The starting design is an 85-residue minibinder set against crotonobetainyl-CoA:carnitine CoA-transferase from an unclassified Mesorhizobium.

Target sequence (possibly one domain): MHDEYDLQRFVSAQDPVYDDALAILRQGMMCTPYMEFIFPRLATRRSGTAPEPYSITSLDEASAYLSFPILGGRYRECVGTLQRLSGLSARAVFGEVDAKKLHASLTLFSEASNDEFLLETIFDVWFDGLLDEETMNDLYLIS

Starting design: LISLEEGVQAIKRIRRQAEQLPAEAVRHRLERYRENTLGRLTPEDRERAKAIAREAAEEGIAQAGEDGNPALREVFEEFRRRLAQ

Predicted starting complex, target first:
């Protein structure tokens, strides 16, 4: 099948480190060195700059990512791992920078999914049910 | 099946997110709640969850009115009507 978005770039980045990233998450920590391609985020809309290599440019790309067998499976495995970690706010557990990155990624992929329970309910665990404002503003400005 | 608590959290989450979303995105979430989420509850829990959802709809109507957002107000009014059926 044609890889219109070059999603293989994510597979190539993840393959050497995925087991390590998942083990870090299972310990209740964020996989900080690998976040850019384990929890991808919507591209920044900065004038005159190329998108970061592992940014997602549209809801269509995010939907394709979730439908890509290995990538969609890994994303859901990581989110499921986070769901099983209970307790404090994401900021308190992961720190402000990583919590913001996670929030943006989950917001993008929640919008890209079609009524997927895991991707909707994860916000109750870490973010008081709230979406990331910057991501939502960017998505609805790019329509 | 989901627990009553999970069902209640679903409607509370939609209410919290309503301020972050266009009215049509809220409509879609409320329709999925009615059509799918309520069906994942036992009949007993469903009636309790619907009572809480009616309260959430009343709060949504009031807040949208205060915010000057008639499209969102209409979304919550329609949801309330359909819950009553």
């Amino acid at each position: 099948m044609h890889d219109e978005y070059d999603l293989q770039r994510f597979v190539s980045a993840q393959d050497p480190v995925y087991d390590d990233a998942l083990a870090i998450l299972r310990q209740g920590m964020m996989c900080t060195p690998y976040m850019e391609f384990i929890f991808p985020r919507l591209a920044t809309r900065r004038s005159g700059t190329a998108p970061e290599p592992y940014s997602i440019t549209s809801l269509d790309e995010a939907s394709a990512y979730l439908s890509f067998p290995i990538l969609g499976g890994r994303y859901r495995e990581c989110v499921g791992t986070l769901q099983r970690l209970s307790g404090l706010s994401a900021r308190a557990v992961f720190g402000e920078v990583d919590a913001k990155k996670l929030h943006a990624s989950l917001t993008l992929f929640s919008e890209a999914s079609n009524d997927e329970f895991l991707l909707e309910t994860i916000f109750d665990v870490w973010f008081d049910g709230l979406l990331d404002e910057e991501t939502m503003n960017d998505l609805y400005l790019i329509s | 099946l989901i627990s009553l608590e999970e069902g209640v959290q679903a409607i509370k989450r939609i209410r919290r997110q309503a301020e972050q979303l266009p009215a049509e995105a809220v409509r879609h979430r409320l329709e999925r709640y009615r059509e799918n989420t309520l069906g994942r509850l036992t009949p007993e829990d469903r009636e309790r969850a619907k009572a809480i959802a009616r309260e959430a709809a009343e709060e949504g109507i009031a807040q949208a009115g205060e915010d000057g957002n008639p499209a969102l107000r209409e979304v919550f009014e329609e949801f309330r009507r359909r819950l009553a059926q």

Every structure and effect described here comes from a computer's prediction of the interface, not from measurement.

Two binder helices lie on an acidic surface. On helix 1, R13 forms a salt bridge with target D124, while R16, Q17 and Q20 hydrogen-bond to the backbone of target loop 128–131. In the connecting loop, L21 rests on target L131 and P22 on target Y140. On helix 2, R29 pairs with target E111, and R32 with target D115 and E120. Each design is made from, and compared with, the best so far, called the parent.

## Design 1: P22V

My prediction is that P22V greatly weakens binding. The loop proline lies against target Y140, and with valine the binder has no reliable placement. Proline probably both shapes the turn and offers a ring that suits the aromatic face.

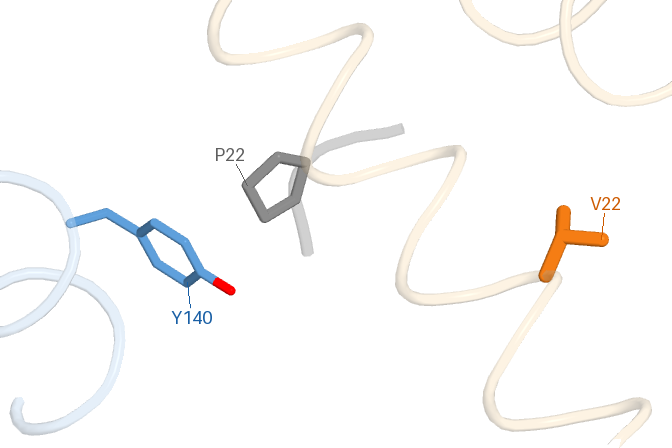
P22V is overlaid on the parent's pose near target Y140, with the old side chain gray, the new orange and the target blue. Here and below, any dashes link polar atoms that lie close in one sampled model; some don't hold up in repeat predictions, and the text doesn't count them.

## Design 2: R29Y

Predicted affinity after R29Y stands far below the parent's. Tyrosine cannot replace the salt bridge from helix 2 to target E111, and no dependable complex emerges, suggesting that the positive charge matters.

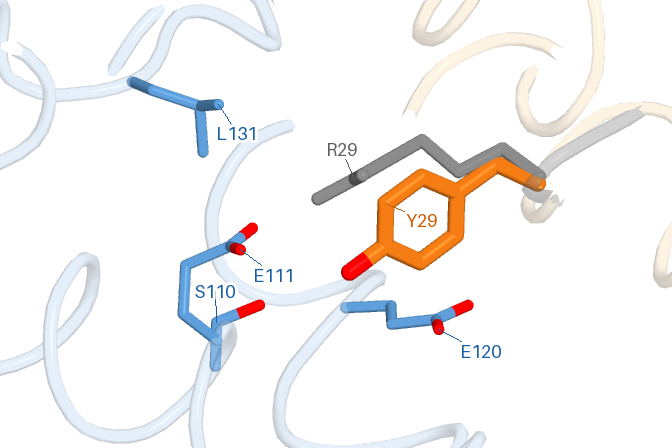
R29Y is overlaid on the parent's pose near target S110, E111, E120 and L131.

## Design 3: R13L, Q17M, R32N

The R13L, Q17M, R32N variant is predicted to bind much less tightly than the parent. It gives up the charges facing target D115, E120 and D124, plus the amide at target G129, and its placement becomes uncertain. Lost charge pairing is a plausible cause, but no mutation is isolated.

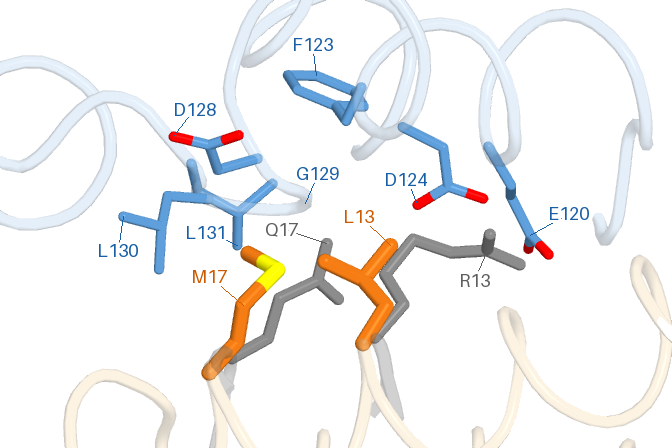
R13L and Q17M are overlaid on the parent's pose near target E120, D124, G129 and L131.

## Design 4: R16P

In the R16P variant, predicted recognition of the target improves, making this the parent. Arginine bonds to the backbone of target D128, whereas proline makes no lasting contact. The binder shifts: Q17 trades its backbone bond from target G129 to L131, and L21 reaches target E133. Proline tends to distort helices, so the gain may come from this repositioning.

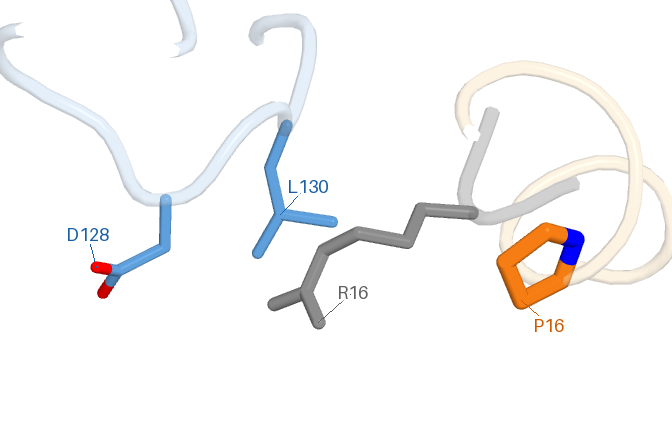
R16P is shown with target D128 and L130.

## Design 5: H28Y, R29E, N36P

Think of H28Y, R29E and N36P together as a large predicted downgrade to binding. In the parent, H28 and R29 both engage target E111, and N36 touches target D115. The variant finds no convincing fit. Charge repulsion, a larger ring or proline within helix 2 could each contribute.

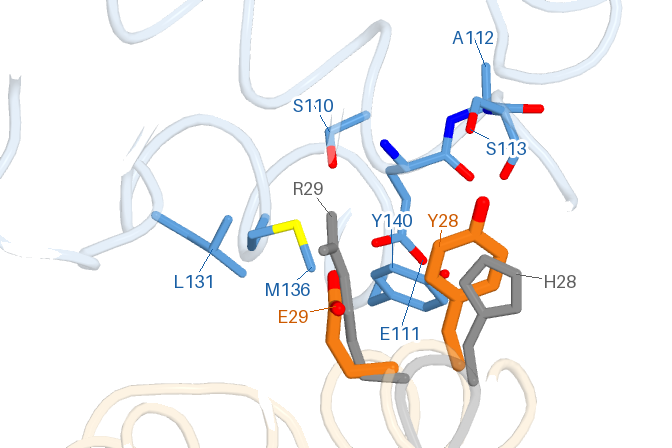
R29E and H28Y are overlaid on the parent's pose near target S110, E111 and Y140.

## Design 6: I2V, E6V, Q17F

The binder is altered by I2V, E6V and Q17F, and its predicted grip is much loosened. I2 and E6 lean on target F117, while Q17 hydrogen-bonds to target L131 and E133. Phenylalanine's side chain cannot make those bonds, but with three changes and no trustworthy placement, the cause stays open.

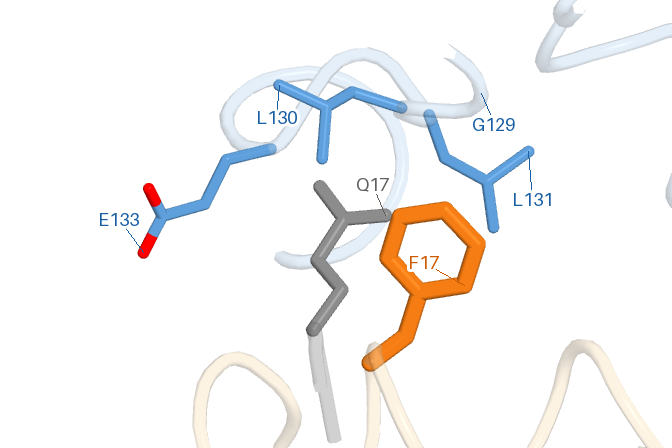
Q17F is shown with target G129, L130, L131 and E133.

## Design 7: Q20S, A25G, Y33H

I expect Q20S, A25G and Y33H together to strengthen binding greatly, and all three carry forward. S20 keeps glutamine's contact with target E133. Where A25 rests on target Y140, G25 only grazes it, along with E111 and M136. H33 brushes target D115, where tyrosine has no stable partner. Binder Q9 also gains target T121 and D124. Smaller side chains may let the helices settle better, though none can be credited alone.

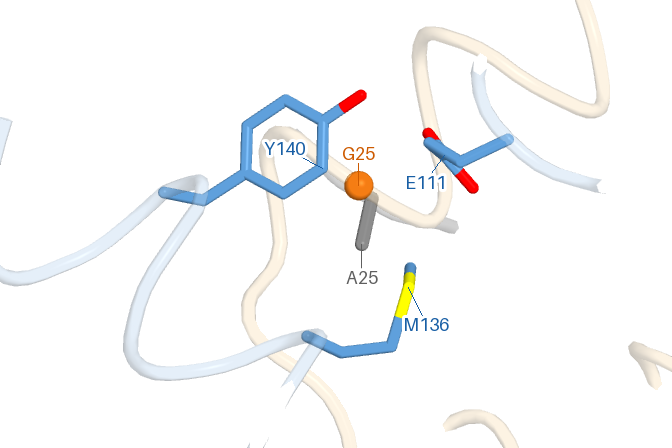
A25G is shown with target E111, M136 and Y140.

## Design 8: Q17N

Computed affinity after Q17N stands about level with that of the parent, which is kept. The shorter amide retains the backbone bond to target L131, loses its packing there and adds a bond to target E133. Either amide seems to serve.

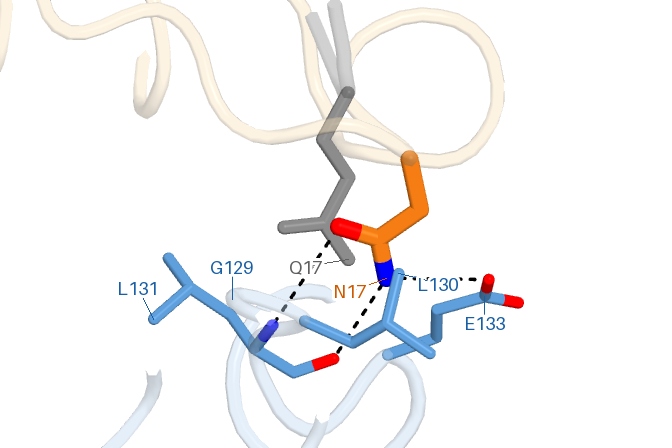
Q17N is shown with target G129, L130, L131 and E133.

## Design 9: S20L

The modelled complex with the S20L variant is much less tight than the parent's. Leucine touches target E133 as serine does, but binder R32 and N36 lose packing on target S113 and N114. A bulky nonpolar group probably makes a poor neighbor for the carboxylate.

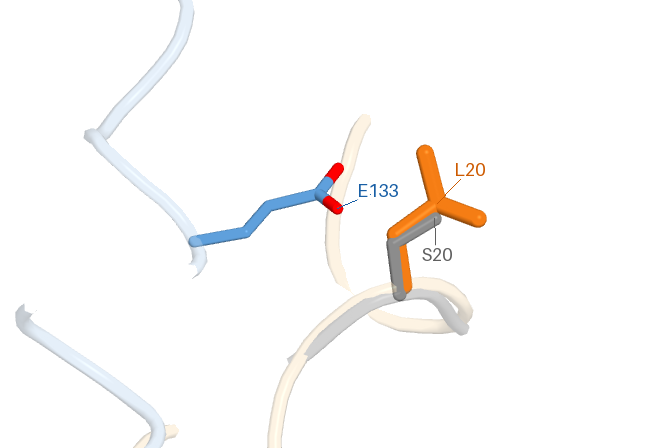
S20L is shown with target E133.

## Design 10: L21F, P22L, N36L

In the L21F, P22L, N36L variant, predicted recognition is far poorer. The parent's L21 and P22 nestle against the target helix spanning E133 to L141, and N36 hydrogen-bonds to target N114. The variant has no clear docking position, perhaps because larger residues spoil the loop's fit or leucine forfeits that bond.

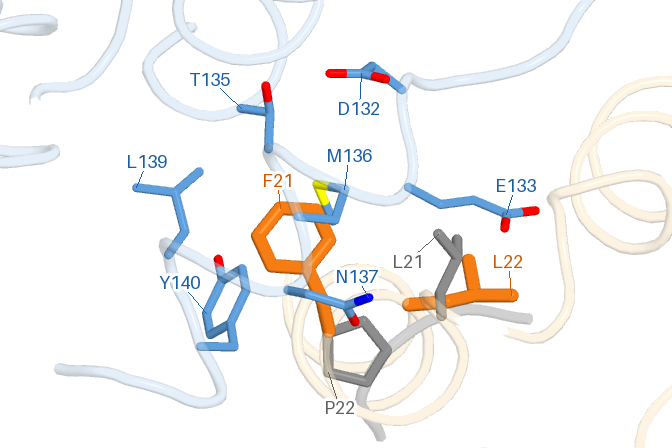
P22L and L21F are overlaid on the parent's pose near target E133, M136, N137 and Y140.

## Design 11: S20T

Think of S20T as roughly neutral for predicted binding, so serine stays. Serine touches target E133, and threonine hydrogen-bonds to it. Set beside leucine, this suggests a preference for a small polar side chain.

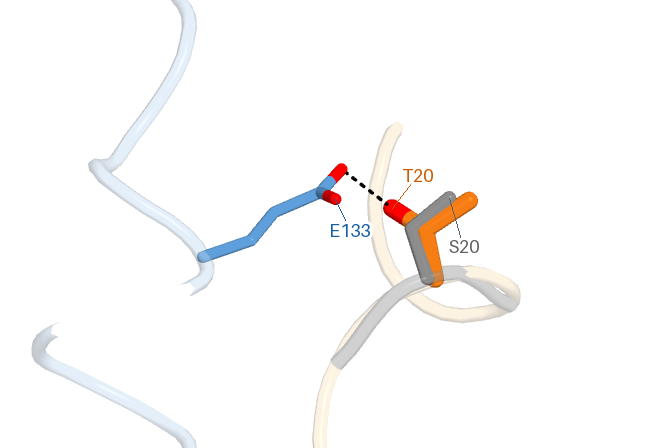
S20T is shown with target E133.

## Design 12: E6F, R32N, T37Q

The binder is altered by E6F, R32N and T37Q. Its modelled grip is thereby sharply loosened. F6 still meets target F117, and Q37 still bonds to target D115, now through the backbone. N32, however, loses arginine's salt bridges to target D115 and E120 and its backbone bonds to S110 and E111. That loss looks costly, although the other mutations may contribute.

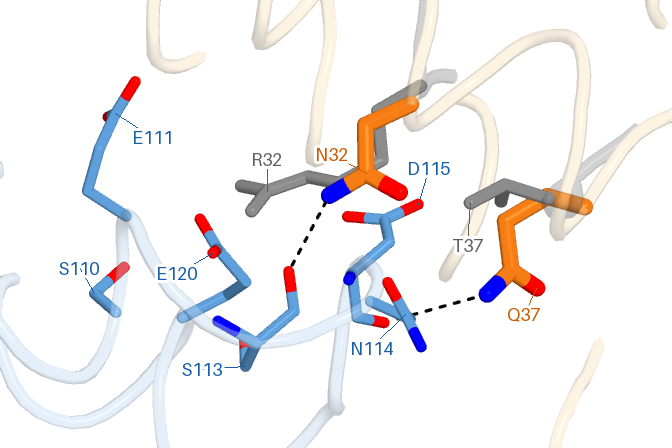
R32N and T37Q are shown with target S110, E111, D115 and E120.

## Design 13: E6M

My prediction is that E6M weakens binding substantially. Methionine lies on target F117 as glutamate does, while binder Q9 loses target T121 and D124, and R13 loses target F123. A greasier side chain apparently earns nothing beside this ring.

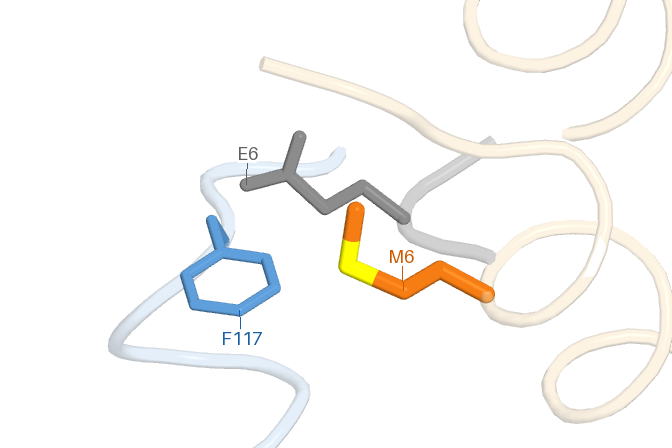
E6M is shown with target F117.

## Design 14: E6T

Expected affinity after E6T stands far below the parent's. Again the contact with target F117 survives and binder Q9 lets go. Yet Q17N sheds the same Q9 contacts without penalty, so the contacts do not fully explain the preference for glutamate.

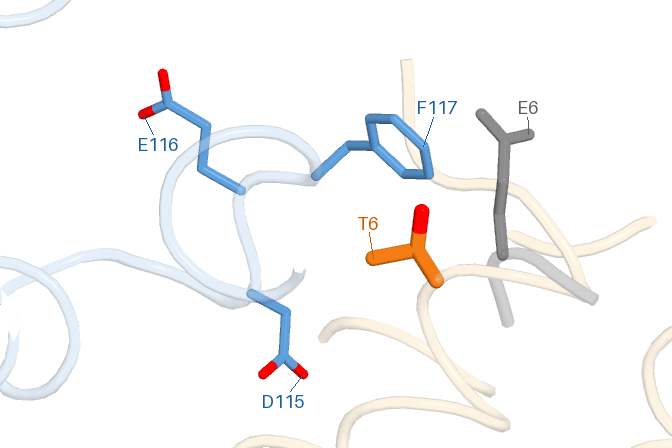
E6T is shown with target D115, E116 and F117.

## Design 15: P16R

The P16R variant is predicted to bind more tightly than the parent, and replaces it. Proline has no steady partner, and the restored arginine only skims target D128 and G129. Elsewhere, binder I2 and A10 take over from E6 on target F117, and S20 bonds to target E133. Since the opposite mutation helps in design 4, the preference here seems to depend on the three mutations acquired in between.

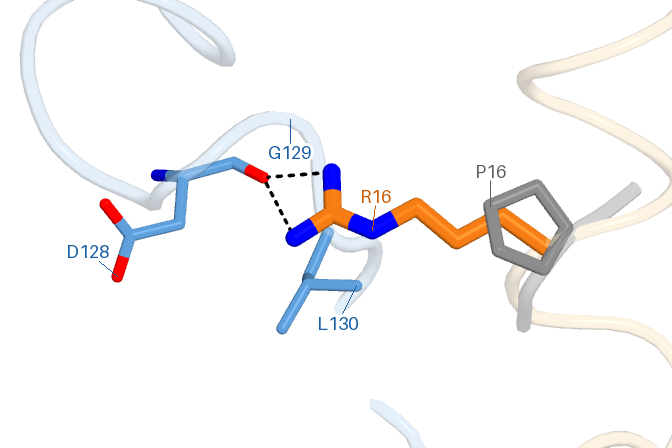
P16R is shown with target D128, G129 and L130.

## Design 16: I14L, R16F, R32Q

In the I14L, R16F, R32Q variant, computed recognition is far poorer than in the parent. L14 loses a faint contact with target E116, and F16 settles on target L130. Q32 bonds to target N114 but lacks arginine's backbone bonds to S110 and S113. Position 32 is again a suspect, though never changed alone.

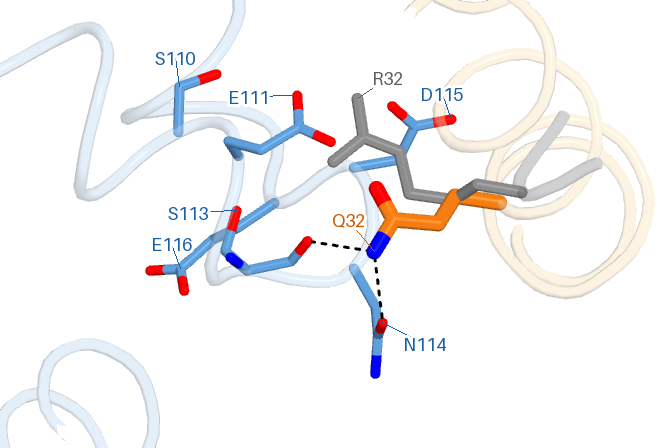
R32Q is shown with target S110, S113, N114 and E116.

## What the target wants

The best overall is design 15, which differs from the start by Q20S, A25G and Y33H and is predicted to bind far better.

Final design: LISLEEGVQAIKRIRRQAESLPAEGVRHRLERHRENTLGRLTPEDRERAKAIAREAAEEGIAQAGEDGNPALREVFEEFRRRLAQ

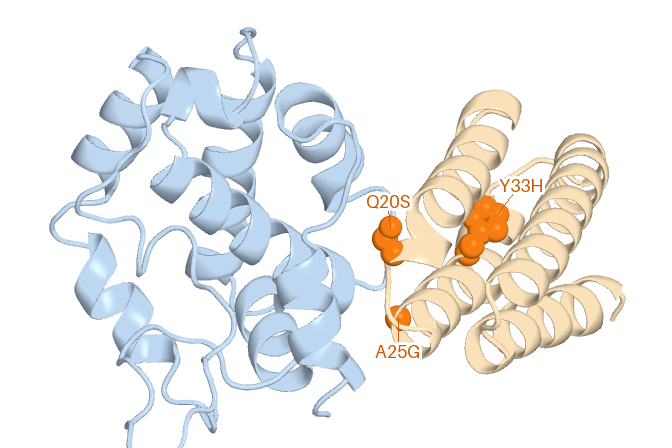
The final complex shows the target in pale blue and the binder in pale orange, with side chains that differ from the start as orange spheres.

The predictions favor arginines against this acidic surface. Binder R13 pairs with target E120 and D124, R29 pairs with target E111, and R32 reaches the backbone of target S110 and S113. Only R29 is tested alone, but every design replacing one of them fares far worse. Around them, binder H28 hydrogen-bonds to target E111 and Y140, and H33 and T37 to target E116.

They also favor an amide at binder position 17 for the backbone of target L131, a small hydroxyl side chain at 20 for target E133, and proline at 22, beside L21, against the target helix bearing M136 and Y140. G25 and H33 are supported only as a set with S20. Glutamate is preferred at 6 for unclear reasons, and position 16 depends on its surroundings. The predictions discourage replacing the loop proline, shortening the three anchoring arginines, and trading polar interface residues for hydrophobic bulk.